# Stepwise mutation of a minibinder against Protein C10

The target is Protein C10 from Neoptera.

Target sequence: MTGLPIFTPEIAKAVLTDILTALNTPENTQKLTEAKENSGNEMLKMMQFVFPIVVQIEMDVIKNYGFSESREGTVQFVKLLRTLEREDPEVAQLHSQVRSYFLPPVLNSHINCSTEASL

Starting minibinder: SEKERLLEEGLSRFIEAAEKYKDRRRLFRFAERLFEEMLDEGLTLEDLREAFLELFETYREYFEAYGFSTSEIDWAIRIVREVLEKLRREQ

Co-folded model of the target and the binder:
């Protein structure tokens, strides 16, 4: 495949909406809840248990938009999103929602102010 | 497979140690011993490089792109790289 076409804010919003829809299925919600419980507030455990689930979901969606079906393609996608969210507040809002799926349950239940300061 | 199981178990043990030990020398010694055990079980240095170094570096990019701190991953990468280089030289 040649290089990716221009990745517009409109395309990014559509992709992010598809990702959020997939993340919110009962099957994926259950997987993520278990993974977050196993991870606690430890970033290396999040890498081990949470990131593979979310990355697979992202990979399954973005392949339909011209990204390679690989971890490398998914990283490129997120890097492009980071650039676009500076231009478009709706992209930023949707990306923030996806990002919340990486937060461990300990942070959500115990230290809301601290979590917000760190992000 | 047996190889995948050994790598997954070794990864879990390393991550537990990295969270437990905040001292460079302790984690280095643990990782050195762990990797030697994995080599004795039939794994290769390339297997370890893929399962620890390349994997950690890929997820470091995710952490950075999502705005999470990379300090713990950077620490782990440094230790893994140093141990793998030491073991490579001892061949």
């Amino acid at each position: 495949m040649t290089g990716l076409p221009i990745f517009t804010p409109e395309i990014a919003k559509a992709v992010l909406t598809d990702i959020l829809t997939a993340l919110n299925t009962p099957e994926n919600t259950q997987k993520l809840t278990e993974a977050k419980e196993n991870s606690g507030n430890e970033m290396l455990k999040m890498m081990q248990f949470v990131f593979p689930i979310v990355v697979q979901i992202e990979m399954d969606v973005i392949k339909n938009y011209g990204f390679s079906e690989s971890r490398e393609g998914t990283v490129q996608f997120v890097k492009l999103l980071r650039t676009l969210e500076r231009e478009d507040p709706e992209v930023a809002q949707l990306h923030s929602q996806v990002r919340s799926y990486f937060l461990p349950p300990v942070l959500n239940s115990h230290i809301n102010c601290s979590t917000e300061a760190s992000l | 497979s047996e190889k995948e199981r050994l790598l997954e178990e070794g990864l879990s043990r390393f991550i537990e140690a990295a969270e437990k030990y905040k001292d460079r020398r302790r984690l280095f010694r643990f990782a050195e011993r762990l990797f030697e055990e994995m080599l004795d079980e039939g794994l290769t240095l390339e297997d370890l490089r893929e399962a620890f170094l390349e994997l950690f570096e890929t997820y470091r990019e995710y952490f950075e792109a999502y705005g999470f701190s990379t300090s713990e991953i950077d620490w782990a990468i440094r230790i893994v790289r140093e141990v793998l280089e030491k073991l490579r030289r001892e061949q």

Every structure and every verdict on binding here comes from prediction, not measurement.

## Aromatic residues of the third helix

Step 1 is Tyr59→Asn/Tyr66→Arg/Ser71→Arg. Of the variant and the starting design, the better predicted binder is by far the starting design, which remains the working design. Binder Tyr59 originally rests against target Met47, Phe51 and Arg71, Tyr66 sits among target Val78, His95, Val98, Arg99 and Phe102, and Ser71 has no stable contact. The variant cannot be placed reliably, and the loss cannot be assigned to any one mutation.

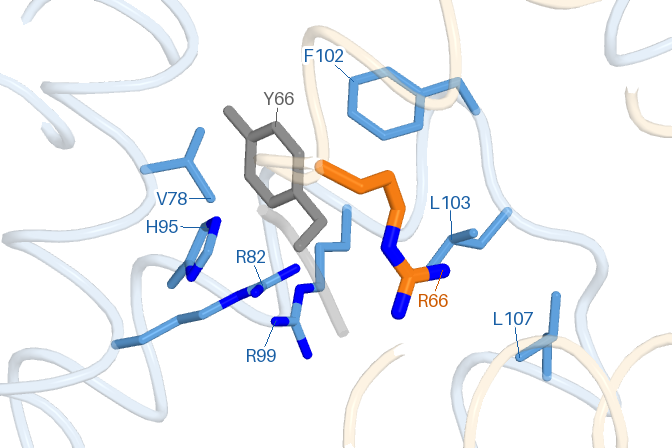
Binder Tyr66→Arg, old side chain gray and new orange, with target residues including Val78, His95, Arg99 and Phe102 in blue. The close-ups each come from a single predicted structure, whose polar contacts are dashed; only those that persist from model to model count as bonds in the text.

Step 2 takes Tyr59→Asn alone. Its predicted consequence is greatly weakened binding, again with no trustworthy pose. In this sequence, small polar asparagine apparently cannot stand in for a ring spanning target Met47, Phe51 and Arg71.

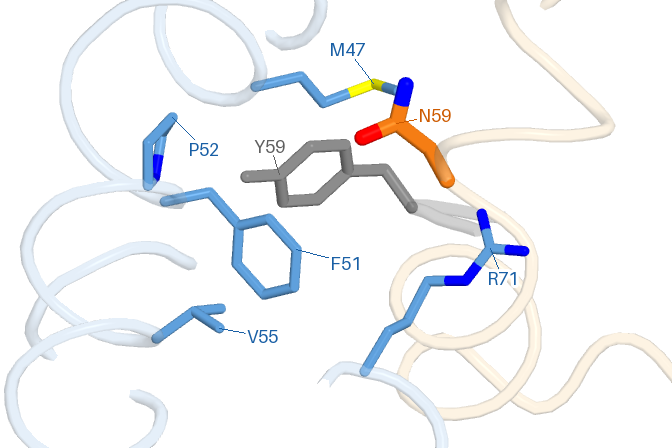
Binder Tyr59→Asn near target Met47, Phe51 and Arg71.

Step 3 is Phe63→Tyr, following which the binder is expected to bind more weakly. Phe63 lies against target Met43, Met47 and Phe51. Tyrosine adds a hydrogen bond to the Met43 backbone but loses Met47, suggesting that the hydroxyl does not repay the disturbed nonpolar packing.

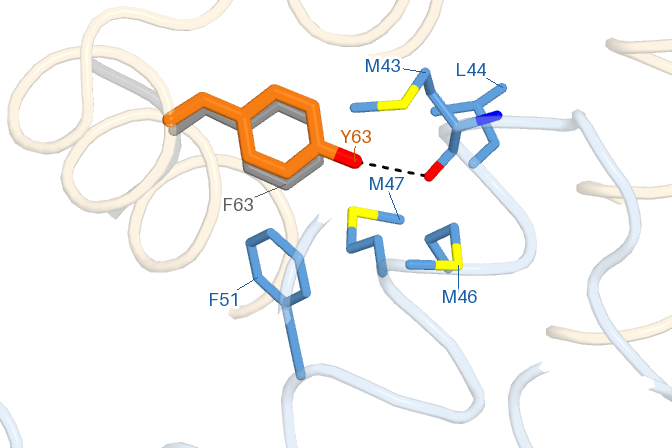
Binder Phe63→Tyr beside target Met43, Met47 and Phe51.

Step 4, Tyr66→Arg: modelled binding deteriorates sharply. Arginine turns the tyrosine's hydrogen bond with target Glu58 into a salt bridge and hydrogen-bonds to target His95 and the Arg99 backbone. However, contact with target Val98 goes, binder Phe63 leaves target Met47, and binder Phe68 leaves target Met43 and Phe51. The ring probably supports a nonpolar cluster that matters more than the new polar bonds.

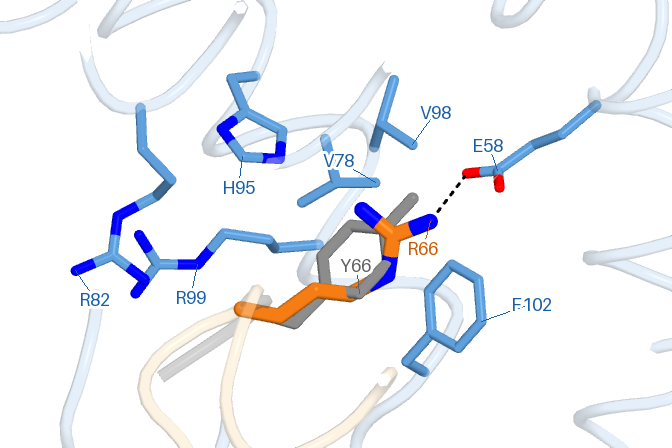
Binder Tyr66→Arg among target Glu58, Val78, His95, Arg99 and Phe102.

## Around target Met43, Met47 and Phe51

In step 5, Glu72→Lys is predicted to leave the binder about as potent as the working design. Glu72, on the binder's fourth helix, touches target Met43 and sits near the like-charged Glu42. Lysine removes that pairing and leans on target Leu44. Elsewhere, binder Glu64 gains a salt bridge to target Arg82 while binder Tyr66 loses target Val78. These shifts may cancel, and the mutation is not kept.

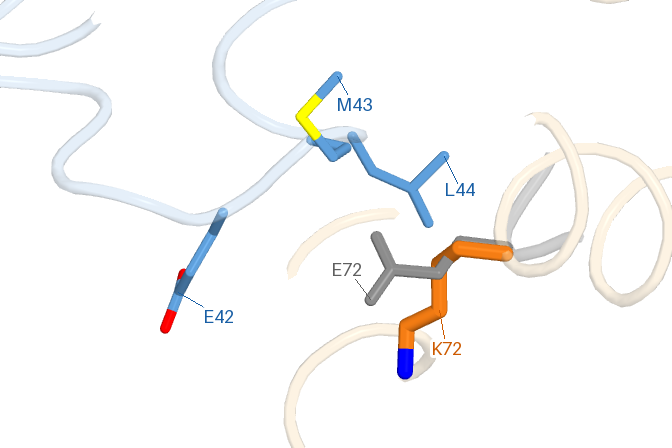
Binder Glu72→Lys next to target Glu42, Met43 and Leu44.

Step 6 is Tyr59→Ile. Between this variant and the working design, the prediction strongly favors the working design. No reliable pose remains to show what replaces the contacts with target Met47, Phe51 and Arg71. Isoleucine fares as poorly as asparagine, so hydrophobicity alone seems insufficient in this background.

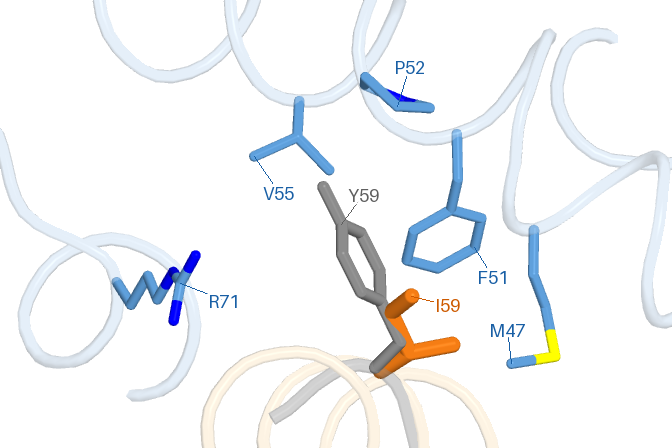
Binder Tyr59→Ile near target Met47, Phe51 and Arg71.

Step 7 combines Glu19→Arg/Tyr62→Leu/Ser69→Asp, and the computed consequence is weakened binding. On the binder's first helix, Arg19 replaces a salt bridge to target Lys45 with a like-charge pairing. Leu62 only grazes target Val55, whereas the tyrosine covers Phe51, Val55, Thr74 and Val75. The loop residue Asp69 just brushes target Met43. Repulsion and lost packing are both plausible causes, but this step cannot separate them.

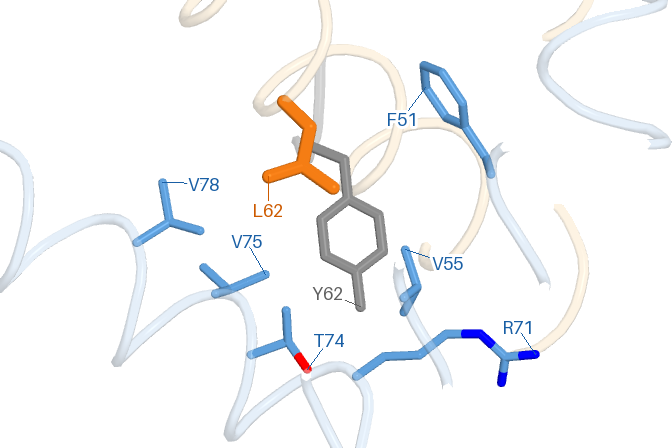
Binder Tyr62→Leu facing target Phe51, Val55, Thr74 and Val75.

Following Glu72→Gly in step 8, the binder is modelled to bind more weakly. Glycine removes the like charge near target Glu42, but also gives up Met43 and makes no lasting contact instead. A side chain here probably helps by touching the target, by steadying the helix, or both.

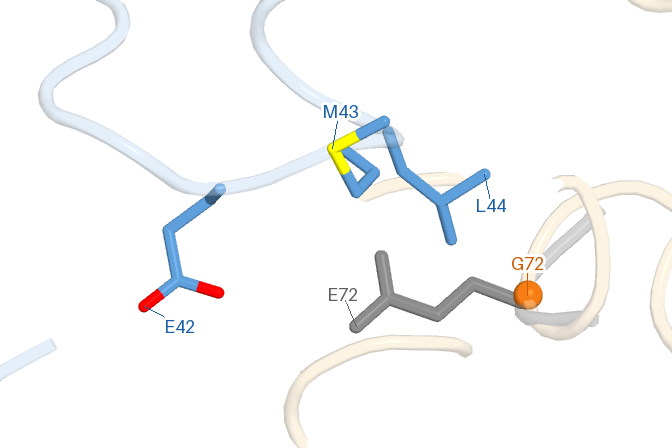
Binder Glu72→Gly next to target Glu42, Met43 and Leu44.

Step 9, Phe56→Gln: predicted binding falls far below the working design's. Phe56, on the third helix, lies against target Met47, while glutamine holds no steady contact. A new contact between binder Glu72 and target Leu44 does not compensate. Methionine packs well against aromatic rings, which may explain the cost of a polar replacement.

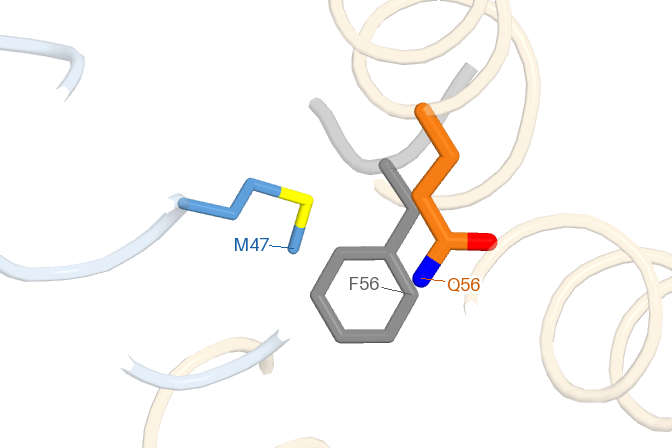
Binder Phe56→Gln with target Met47.

In step 10, Tyr59→Asn/Phe68→Leu/Glu72→Lys is predicted to make the binder more potent, and this variant becomes the working design. Asn59 keeps only target Met47. Leu68, in the loop after the third helix, retains target Met43, Phe51 and Leu103 but releases Arg99 and Phe102. Lys72 again moves to target Leu44, and binder Tyr66 gains target Phe51 and a backbone hydrogen bond with Arg82.

Alone, Asn59 is very damaging and Lys72 neutral, so the effect of a mutation here depends on its neighbors. The smaller Leu68 may let the cluster repack around Phe51, but it is never tested alone and the gain belongs to the combination.

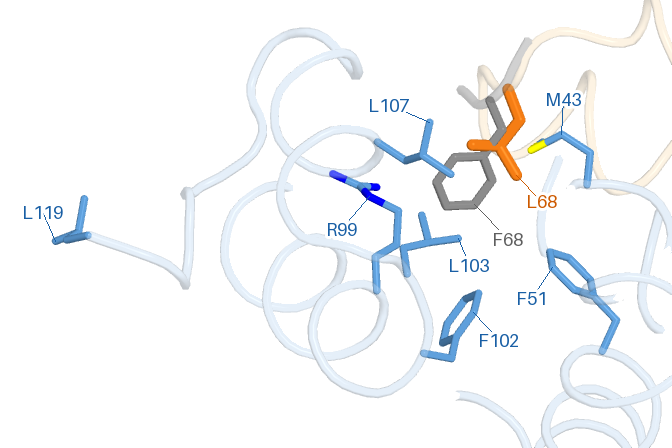
Binder Phe68→Leu among target Met43, Phe51, Arg99, Phe102 and Leu103.

## The third helix along target Arg71 to Arg82

Step 11 is Glu19→Ile/Thr58→Ile/Ala65→Tyr. Of the two designs, the working design is much the better computed binder. Ile19 cannot make the glutamate's hydrogen bonds to the backbone of target Leu44 and Lys45. Ile58 touches target Arg71 as threonine does. Tyr65 extends beyond alanine's partner, target Val78, to Lys79 and Arg82, while binder Tyr62 loses target Val75 and Tyr66 loses its Arg82 bond. Crowding at 65 or the missing bonds at 19 could be responsible.

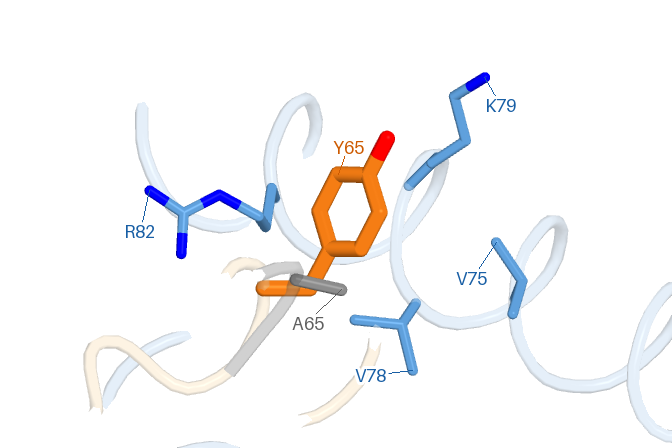
Binder Ala65→Tyr against target Val75, Val78, Lys79 and Arg82.

Step 12 introduces Tyr62→Gln/Phe63→Ile/Leu68→Tyr, with the expected consequence of greatly weakened binding. Gln62 merely skims the target surface that tyrosine covers, Ile63 loses target Met47, and Tyr68 keeps only target Leu103. Binder Tyr66 also leaves target Phe51. The nonpolar core appears to loosen throughout, with no single mutation isolated as the cause.

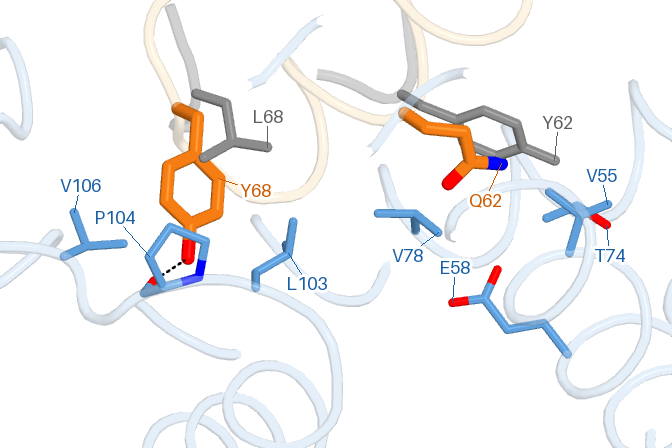
Binder Tyr62→Gln and Leu68→Tyr with target residues including Val55, Thr74 and Leu103.

Following Ala18→Arg/Phe56→Trp/Ala65→Pro in step 13, the binder is predicted to bind far more weakly. Arg18, like alanine, hardly reaches target Leu44, and Trp56 keeps target Met47. Pro65 adds target Lys79 and a backbone hydrogen bond with Arg82. The binder shifts on the target, and its Ser12 and Ile15 lose target Gln48. Proline could be straining the helix, though the other mutations may contribute.

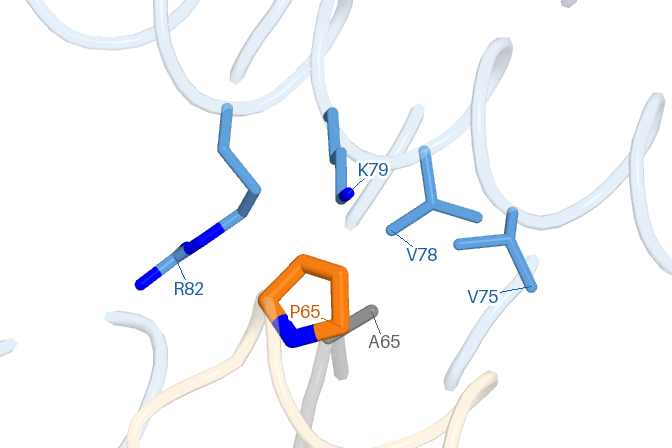
Binder Ala65→Pro beside target Val75, Val78, Lys79 and Arg82.

Step 14, Phe56→Trp/Thr58→Gln/Tyr62→Leu: computed binding declines. Trp56 adds target Leu44 to Met47, and Gln58 stays on target Arg71. Leu62 holds only target Phe51, giving up Val55, Arg71, Thr74 and Val75. Leucine's short, branched side chain is a plausible cause, but both variants containing it carry other mutations.

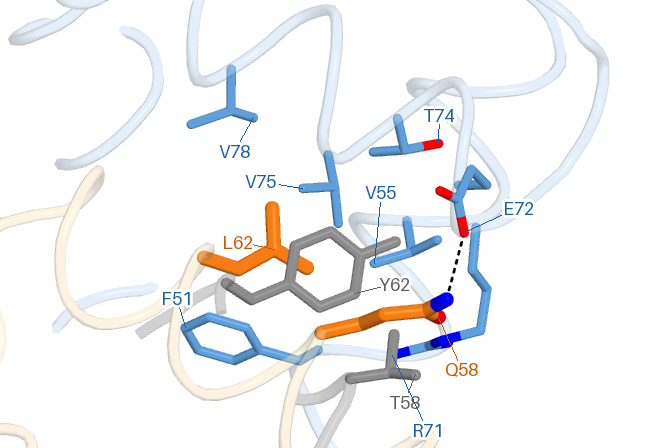
Binder Tyr62→Leu and Thr58→Gln near target Phe51, Val55, Arg71, Thr74 and Val75.

In step 15, Ser12→Thr/Thr58→Phe/Glu61→Asp is expected to leave potency about equal to the working design's. Thr12 preserves the hydrogen bond to target Gln48, Phe58 spreads from target Arg71 onto Val55 and Val75, and Asp61 sits more closely on Val75. Binder Glu16 loses its salt bridge to target Lys45. The extra packing brings no net gain, and the mutations are not carried forward.

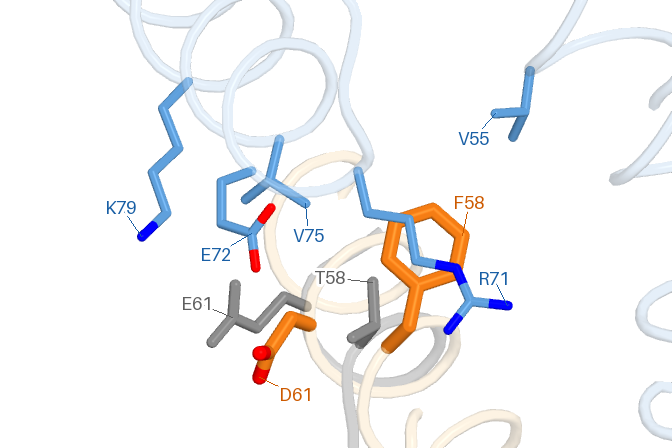
Binder Thr58→Phe and Glu61→Asp near target Val55, Arg71 and Val75.

Step 16 is Tyr62→Met. Of the variant and the working design, the better predicted binder is the variant, which takes over as the working design. Methionine keeps target Phe51, Thr74 and Val75 but drops Val55 and Arg71, and binder Tyr66 loses its backbone bond with target Arg82. These contacts do not explain the gain. Possibly a flexible, unbranched, nonpolar chain fits more easily than the ring while reaching further than leucine.

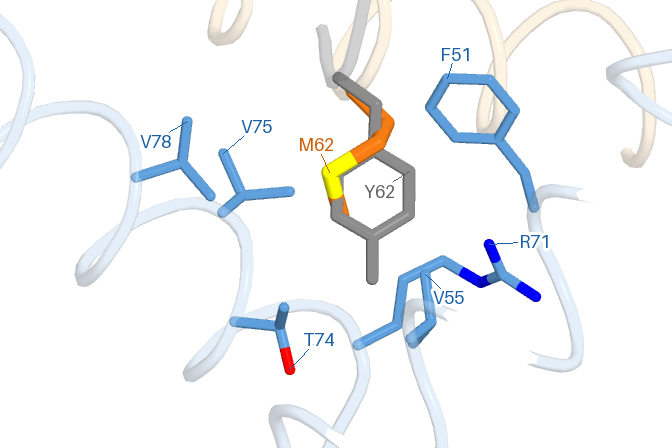
Binder Tyr62→Met facing target Phe51, Thr74 and Val75.

Step 17 takes Ala65→Pro alone, and the modelled consequence is much weaker binding. Proline again adds target Lys79 and the backbone bond with Arg82, but binder Phe63 loses target Met47, Tyr66 loses target Phe51, and Glu19 loses its bond to the target's Met43 backbone. Proline lacks the amide hydrogen a helix relies on, so it probably distorts the segment that presents the core side chains. Ala65 stays.

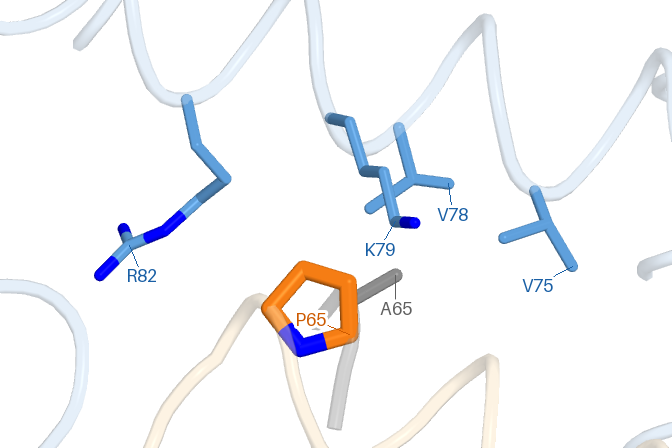
Binder Ala65→Pro with target Val75, Val78, Lys79 and Arg82.

## The interface as a whole

The best design overall is the one from step 16, carrying Tyr59→Asn/Tyr62→Met/Phe68→Leu/Glu72→Lys. It is predicted to bind far better than the starting design, with a confidently modelled interface.

Final minibinder: SEKERLLEEGLSRFIEAAEKYKDRRRLFRFAERLFEEMLDEGLTLEDLREAFLELFETNREMFEAYGLSTSKIDWAIRIVREVLEKLRREQ

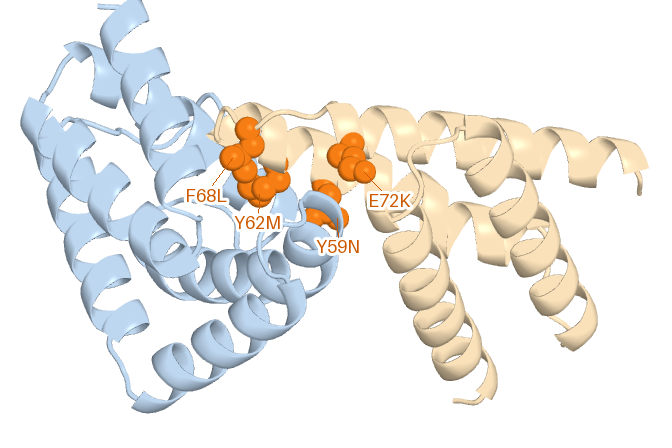
The whole final complex, with the target pale blue, the binder pale orange and side chains that differ from the start as orange spheres.

The predictions favor close nonpolar packing around target Met43, Met47 and Phe51. The binder supplies it through phenylalanines at 56 and 63, methionine at 62, which also reaches target Thr74 and Val75, and leucine at 68, which extends to target Leu103, Leu107 and Ile111. Tyrosine is favored at 66, where it packs between target Phe51, Val78, His95, Arg99 and Phe102 and hydrogen-bonds to Glu58. Position 59 depends on context: it needs tyrosine in the starting sequence, yet accepts asparagine alongside Leu68 and Lys72.

Around this core, the favored design keeps a small, helix-friendly alanine at 65 against target Val78 and a long side chain at 72 against target Leu44. Binder Ser12 hydrogen-bonds to target Gln48, and Glu19 to the target backbone near Leu44.

The predictions argue against glutamine at 56, tyrosine at 63, arginine at 66, proline at 65 and glycine at 72. Leucine or glutamine at 62, tyrosine at 65 or 68 and replacements of Glu19 are also suspect, though seen only in combinations. On this target, an added hydrogen bond or salt bridge is unlikely to pay if it loosens the nonpolar core.